# Substitutions in a minibinder against a Streptomyces crystallin-domain protein

The target was the Streptomyces killer toxin-like beta/gamma crystallin domain-containing protein.

Target sequence: MNGSIARRALRFAGVTGVALAATVATALPAHAINRVDCGERSDFLYFEVDGVNPCFANAGTIDVAIYGVGWMNTGNNEVSFTYRTVLGGPQWDWGRLPKWYAFDLGLASGSPSGKVHKIERITIY

Starting binder sequence: PLYEKYFSADSLEELRRNIKIVLEHLAKMIRESEDPEEKATAIEKYKLLKIMLKEVEEEIEKEQ

Co-folded model of the target and the binder:
Amino acid sequence: MNGSIARRALRFAGVTGVALAATVATALPAHAINRVDCGERSDFLYFEVDGVNPCFANAGTIDVAIYGVGWMNTGNNEVSFTYRTVLGGPQWDWGRLPKWYAFDLGLASGSPSGKVHKIERITIY
Amino acid sequence: PLYEKYFSADSLEELRRNIKIVLEHLAKMIRESEDPEEKATAIEKYKLLKIMLKEVEEEIEKEQ
């Protein structure tokens, strides 16, 4: 156990900590959305960054920290996400975007650098 | 055309709709941002997108 232990905290209690046996199943998120290798596929949610571009598949919501984003394509997904255009600036959100919606996020961000500073939360429906 | 650098869509009508969604998003940012640099940049990009929208609408008219 880490450090202080306790019982690790099963905070859900109905919910808390140990996922299953003691938890309220209907309260657990369907954590299906996950980062995947983009490979040669074009049907994933895609963000262009400097370095290895992240892709995402499957419905769900995930908290992320994706920096310096240019191009975006929703792929075969309806998507919403939150982001900041500049460091220390306010959070904006793109509400539910349709499948195959692709454009340069830097154009839509108000960012002087031409790239979105950070994406913070993604939902695929 | 300028819009091809920034957008990808399956039809001109879809592209027109997509550009309008971005314009609405920038308009909100222009109205609500308290960051002067973010606001100024959003205004510049709004003007650019209006030009792209006009280009797309002219292409749609040619196909009618």
């Amino acid at each position: 156990m880490n450090g202080s232990i306790a019982r690790r905290a099963l905070r859900f209690a109905g919910v808390t900590g140990v996922a299953l046996a003691a938890t309220v199943a209907t309260a657990l998120p369907a954590h299906a959305i996950n980062r995947v290798d983009c490979g040669e596929r074009s049907d994933f949610l895609y963000f262009e960054v400097d370095g290895v571009n992240p892709c995402f598949a499957n419905a769900g919501t995930i908290d992320v920290a994706i920096y310096g984003v240019g191009w975006m394509n929703t792929g075969n997904n309806e998507v919403s996400f939150t982001y900041r255009t500049v460091l220390g600036g306010p959070q904006w959100d793109w509400g539910r975007l349709p499948k195959w919606y692709a454009f340069d996020l830097g154009l839509a961000s108000g960012s002087p650098s031409g790239k979105v500073h950070k994406i913070e939360r993604i939902t695929i429906y | 055309p300028l819009y091809e650098k920034y957008f990808s869509a399956d039809s001109l009508e879809e592209l027109r709709r997509n550009i309008k969604i971005v314009l609405e998003h920038l308009a909100k940012m222009i109205r609500e941002s308290e960051d002067p640099e973010e606001k100024a940049t959003a205004i510049e990009k709004y003007k650019l997108l209006k030009i792209m929208l006009k280009e797309v609408e002219e292409e749609i008219e040619k196909e009618q």

All structures were predicted, and every binding outcome was computed from them rather than measured.

## 1. K5F

Where K5F was made, the binder's predicted affinity slipped. In helix 1, K5 had only grazed target W71. The candidate could not be placed reliably on the target, so its contacts offered no explanation. The starting design was retained.

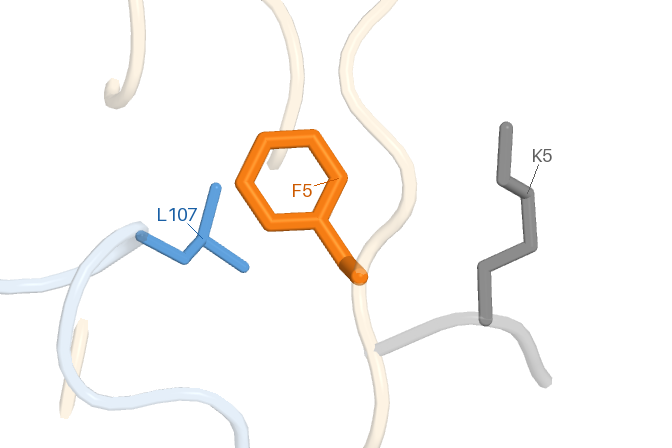
K5F near target L107, with the candidate overlaid on the earlier pose, the old side chain in gray, the new one in orange and the target in blue. Here and below, any dashes link polar atoms that lie close in one sampled model; the text goes by what most predictions agree on, which may be fewer bonds.

## 2. V22A

Incorporating V22A boosted predicted affinity substantially. In helix 2, V22 had packed against target W94, F103 and A108, whereas alanine only brushed target W94, Y101 and A108. Binder H25 gained a hydrogen bond to target W94, and binder R17 reached target P98. The smaller side chain may have let the helix settle better against this aromatic surface, and alanine also suits a helix better than branched valine. This candidate became the best design so far.

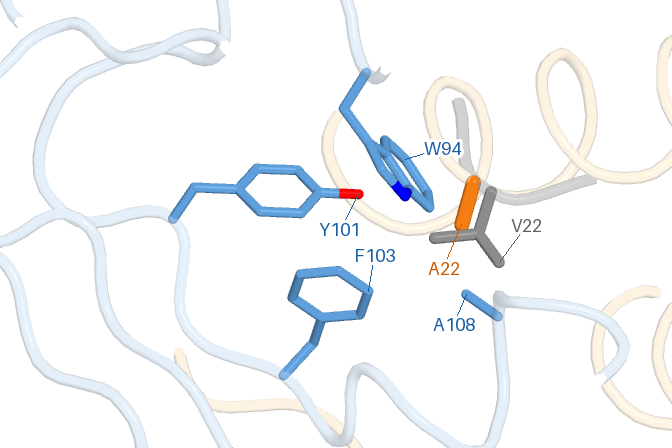
V22A with target W94, Y101, F103 and A108.

## 3. A22P

With A22P, modelled affinity for the target worsened sharply. Proline kept alanine's light contacts, but binder H25 lost its hydrogen bond to target W94 and binder S8 left target W71, although new packing appeared elsewhere. Proline lacks the backbone NH that a helix relies on and probably distorted helix 2. Alanine was kept.

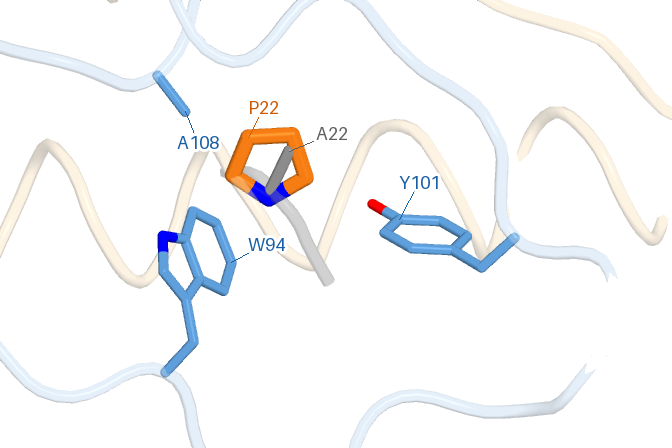
A22P with target W94, Y101 and A108.

## 4. R17F

Where R17F was made, predicted affinity was essentially preserved. The helix 2 arginine had rested against target P98, which phenylalanine scarcely reached, suggesting that this contact contributed little. The substitution was not carried forward.

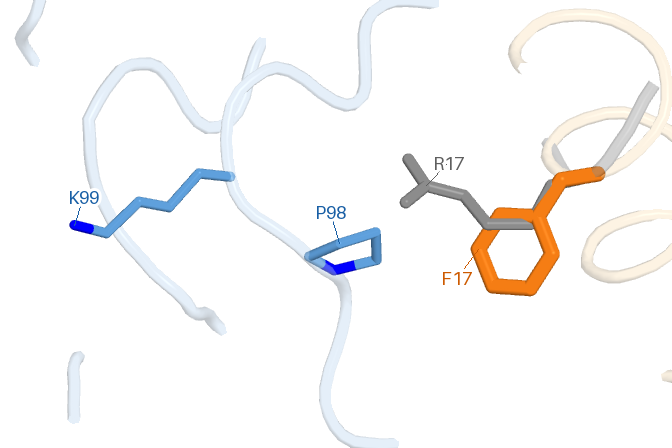
R17F with target P98 and K99.

## 5. H25M

Incorporating H25M greatly reduced computed affinity. In helix 2, H25 had both packed against and hydrogen-bonded to target Y83 and W94. Methionine kept only the packing on W94, and new contacts from binder I21 and K45 did not compensate. The site appeared to favor a compact polar ring over a flexible hydrophobic chain, and histidine stayed.

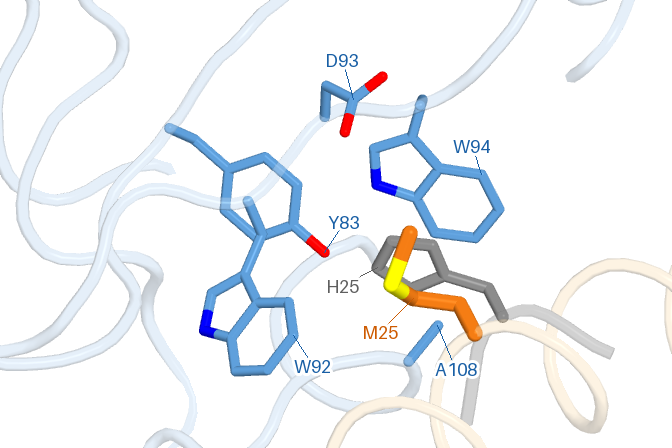
H25M with target Y83, W92, D93, W94 and A108.

## 6. I21W

With I21W, predicted affinity for the target worsened markedly. The helix 2 isoleucine had lain against target P98 and Y101. Tryptophan kept P98 but exchanged Y101 for target L97, while binder R17 lost its own contact with P98. The indole may have been too bulky to sit where isoleucine had, and the candidate was set aside.

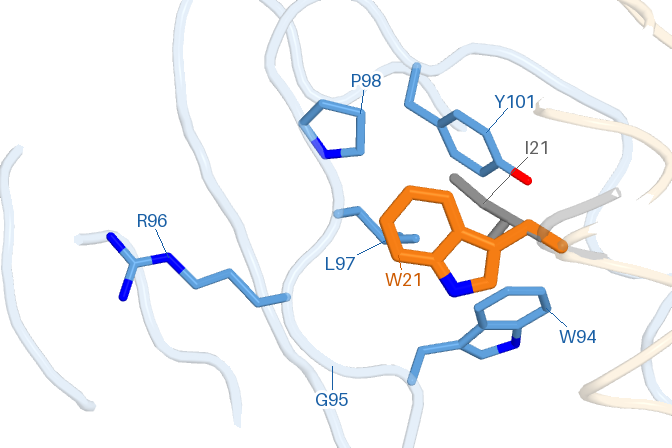
I21W with target W94, L97, P98 and Y101.

## 7. L49V

Where L49V was made in helix 3, modelled affinity held about level. Both side chains packed against target L107, so a smaller hydrophobic residue seemed sufficient. Binder T41 lost contact with target S111 at no evident cost. The best design so far kept leucine.

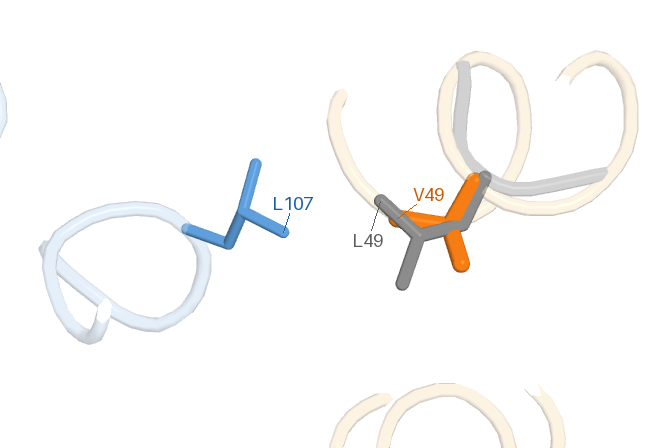
L49V with target L107.

## 8. L26N

Incorporating L26N reduced predicted affinity. From helix 2, L26 had packed against target loop residues A108 and S109, and asparagine replaced that packing with a hydrogen bond to the A108 backbone. The bond probably did not repay the lost nonpolar contact and the cost of stripping water from an amide. Leucine was retained.

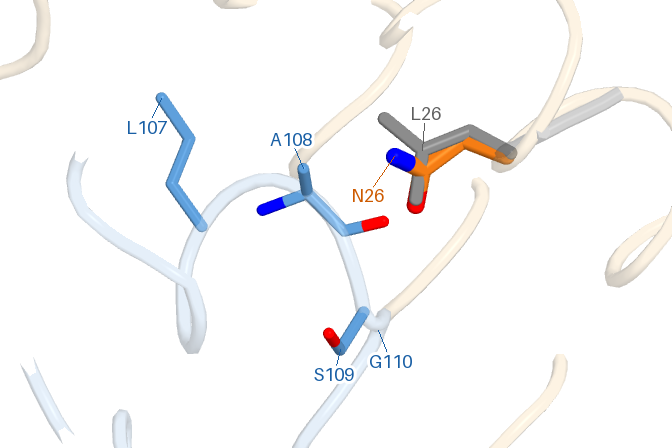
L26N with target L107, A108, S109 and G110, the earlier binder overlaid on the new pose.

## 9. H25L

With H25L, computed affinity for the target fell steeply. Like methionine, leucine still packed against target W94 but lost the hydrogen bond to it and all contact with target Y83. The matching results suggested that hydrophobic bulk could not stand in for the polar ring of histidine, which was again kept.

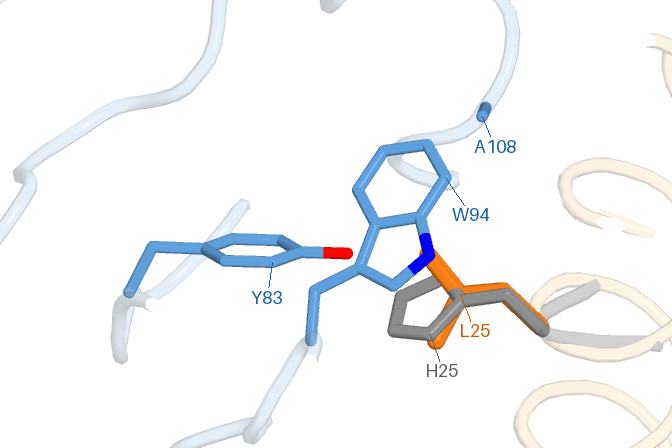
H25L with target Y83, W94 and A108, the earlier binder overlaid on the new pose.

## 10. I21E

Where I21E was made, predicted affinity dropped sharply. Glutamate kept isoleucine's contact with target Y101 but not that with target P98, and binder H25 lost its hydrogen bond to target W94. A carboxylate was probably a poor match for this largely nonpolar patch. Isoleucine remained.

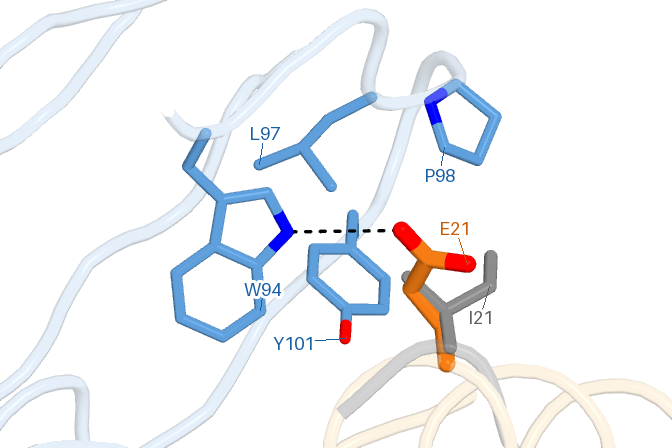
I21E with target W94, L97, P98 and Y101.

## 11. A22M

Incorporating A22M greatly reduced modelled affinity. Whereas alanine had made only glancing contacts, methionine packed against target W94, F103 and L107. However, binder H25 lost its hydrogen bond to target W94, and binder E37 parted from target P112. As with valine, the extra bulk may have kept neighboring residues from seating well. Alanine was retained.

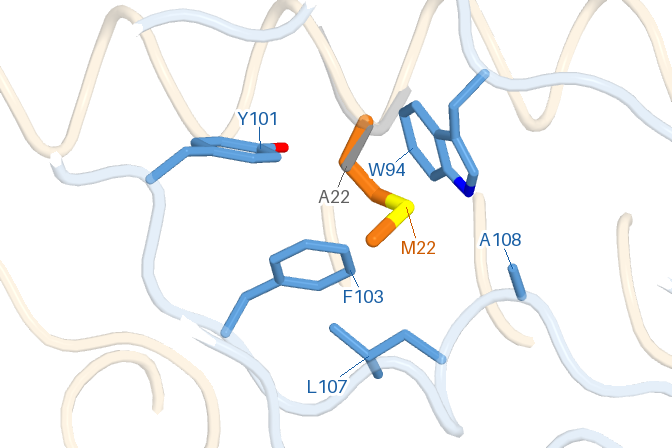
A22M with target W94, Y101, F103, L107 and A108.

## 12. N18I

With N18I, predicted affinity for the target improved. In helix 2, N18 had packed against target Y101 and made a backbone hydrogen bond to it. Isoleucine lacked that bond but packed against both Y101 and target F103, whose rings likely suited a hydrophobic partner. The gain came even though binder R17 left target P98 and binder H25 lost its hydrogen bond to target W94, so neither interaction appeared essential. N18I joined V22A in the best design so far.

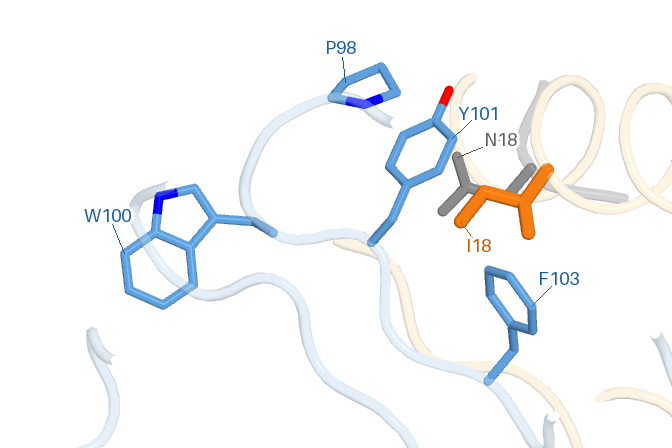
N18I with target P98, W100, Y101 and F103.

## 13. E37Q

Where E37Q was made in helix 3, computed affinity was about the same. Glutamate and glutamine both rested against target P112, implying that the negative charge mattered little there. The substitution was not adopted.

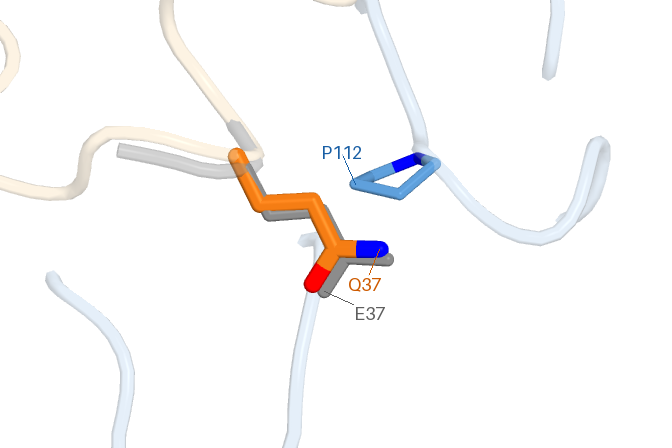
E37Q with target P112.

## 14. S8M

Incorporating S8M did not appreciably alter predicted affinity. In this binder loop, methionine kept serine's packing against target W71 and its backbone hydrogen bond to the backbone of target A102. Binder M29 also reached target Y83, with no clear benefit. The main chain seemed to matter more here than side-chain size, and serine stayed.

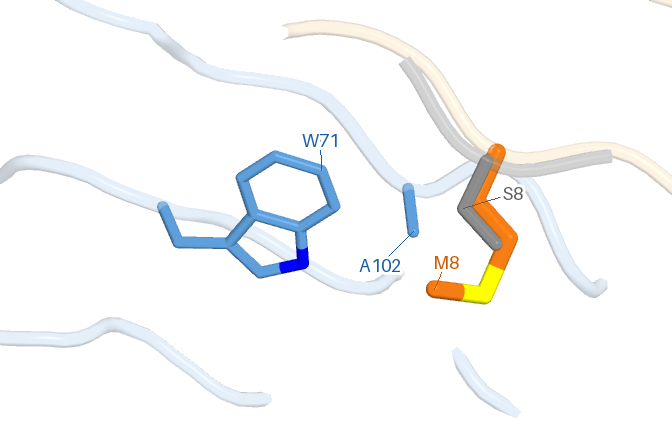
S8M with target W71 and A102.

## 15. K45R

With K45R, modelled affinity for the target improved. In the best design so far, this helix 3 lysine had only packed against target L107. Arginine kept that contact and hydrogen-bonded to the backbone of target G106, S109 and S111, probably because its broad guanidinium group could reach several loop carbonyls at once. Binder L26, K28 and M29 also gained packing against target S109, W92 and Y83, respectively. K45R was carried forward.

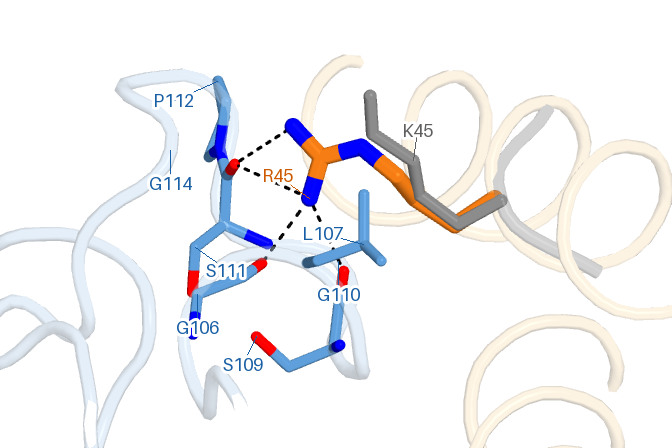
K45R with target G106, L107, S109, G110 and S111.

## 16. A22R

Where A22R was made, predicted affinity fell steeply. Alanine had lightly touched target W94 and A108. No dependable bound arrangement emerged for arginine, so its contacts were unknown, but the result was consistent with a site too confined for a long, charged side chain. Alanine was kept.

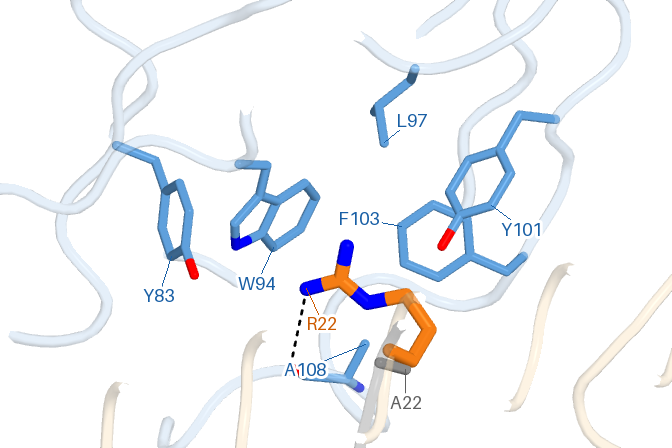
A22R with target Y83, W94, Y101, F103 and A108.

## 17. S8P

Incorporating S8P greatly reduced computed affinity. Proline still packed against target W71 but lost the backbone hydrogen bond with target A102. Binder Y6 also lost its backbone bond and packing with target D104, and binder E14 its hydrogen bond to target Y101. New contacts from binder I18 and I21 did not make up the difference. With its rigid ring and missing NH, proline probably broke the pairing with the target strand, and it was not adopted.

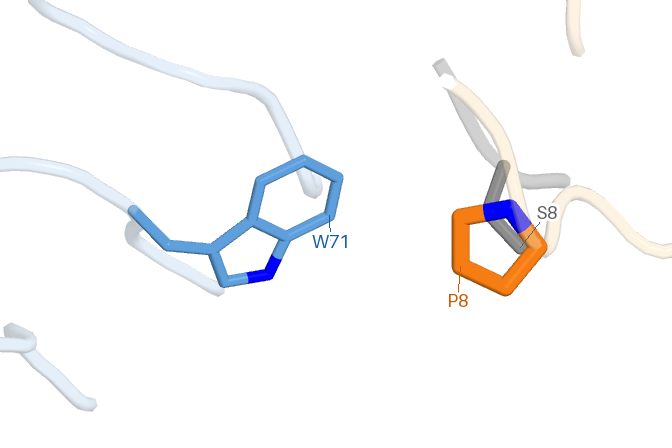
S8P with target W71, the earlier binder overlaid on the new pose.

## Final design

The best design overall combined N18I, V22A and K45R, and its predicted affinity was far better than that of the starting binder. Its interface was modelled with confidence.

Final binder sequence: PLYEKYFSADSLEELRRIIKIALEHLAKMIRESEDPEEKATAIERYKLLKIMLKEVEEEIEKEQ

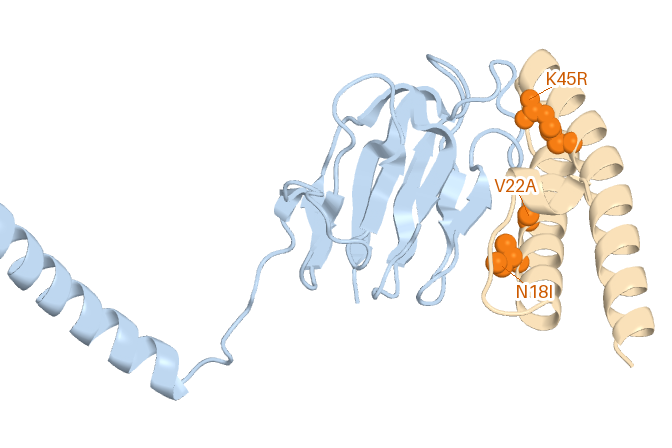
The whole final complex, with the target in pale blue, the binder in pale orange and the side chains changed by N18I, V22A and K45R as orange spheres.

## What the predictions favored

Binder helix 2 carried much of the modelled interface, lying across the target's aromatic residues. The predictions favored a hydrophobic isoleucine at binder position 18 against target Y101 and F103, a small alanine at 22, and a histidine at 25 that hydrogen-bonded to target Y83 while packing against target W94. Medium-sized aliphatic residues did best among those tried at binder positions 21 and 26.

The models also favored engaging the target's backbone, through main-chain pairing of binder Y6 and S8 with target D104 and A102, and through an arginine at binder position 45 bonded to the target loop from G106 to S111. Binder M29 packed against target W92, and binder E38 hydrogen-bonded to target T85 and W92, but neither was varied. Binder positions 8, 17, 37 and 49 each tolerated a substitution without gain.

In the binder, the predictions disfavored proline at 8 or 22, every residue larger than alanine tried at 22, nonpolar replacements at 25, a bulky aromatic or an acid at 21, asparagine at 26 and, for unclear reasons, phenylalanine at 5.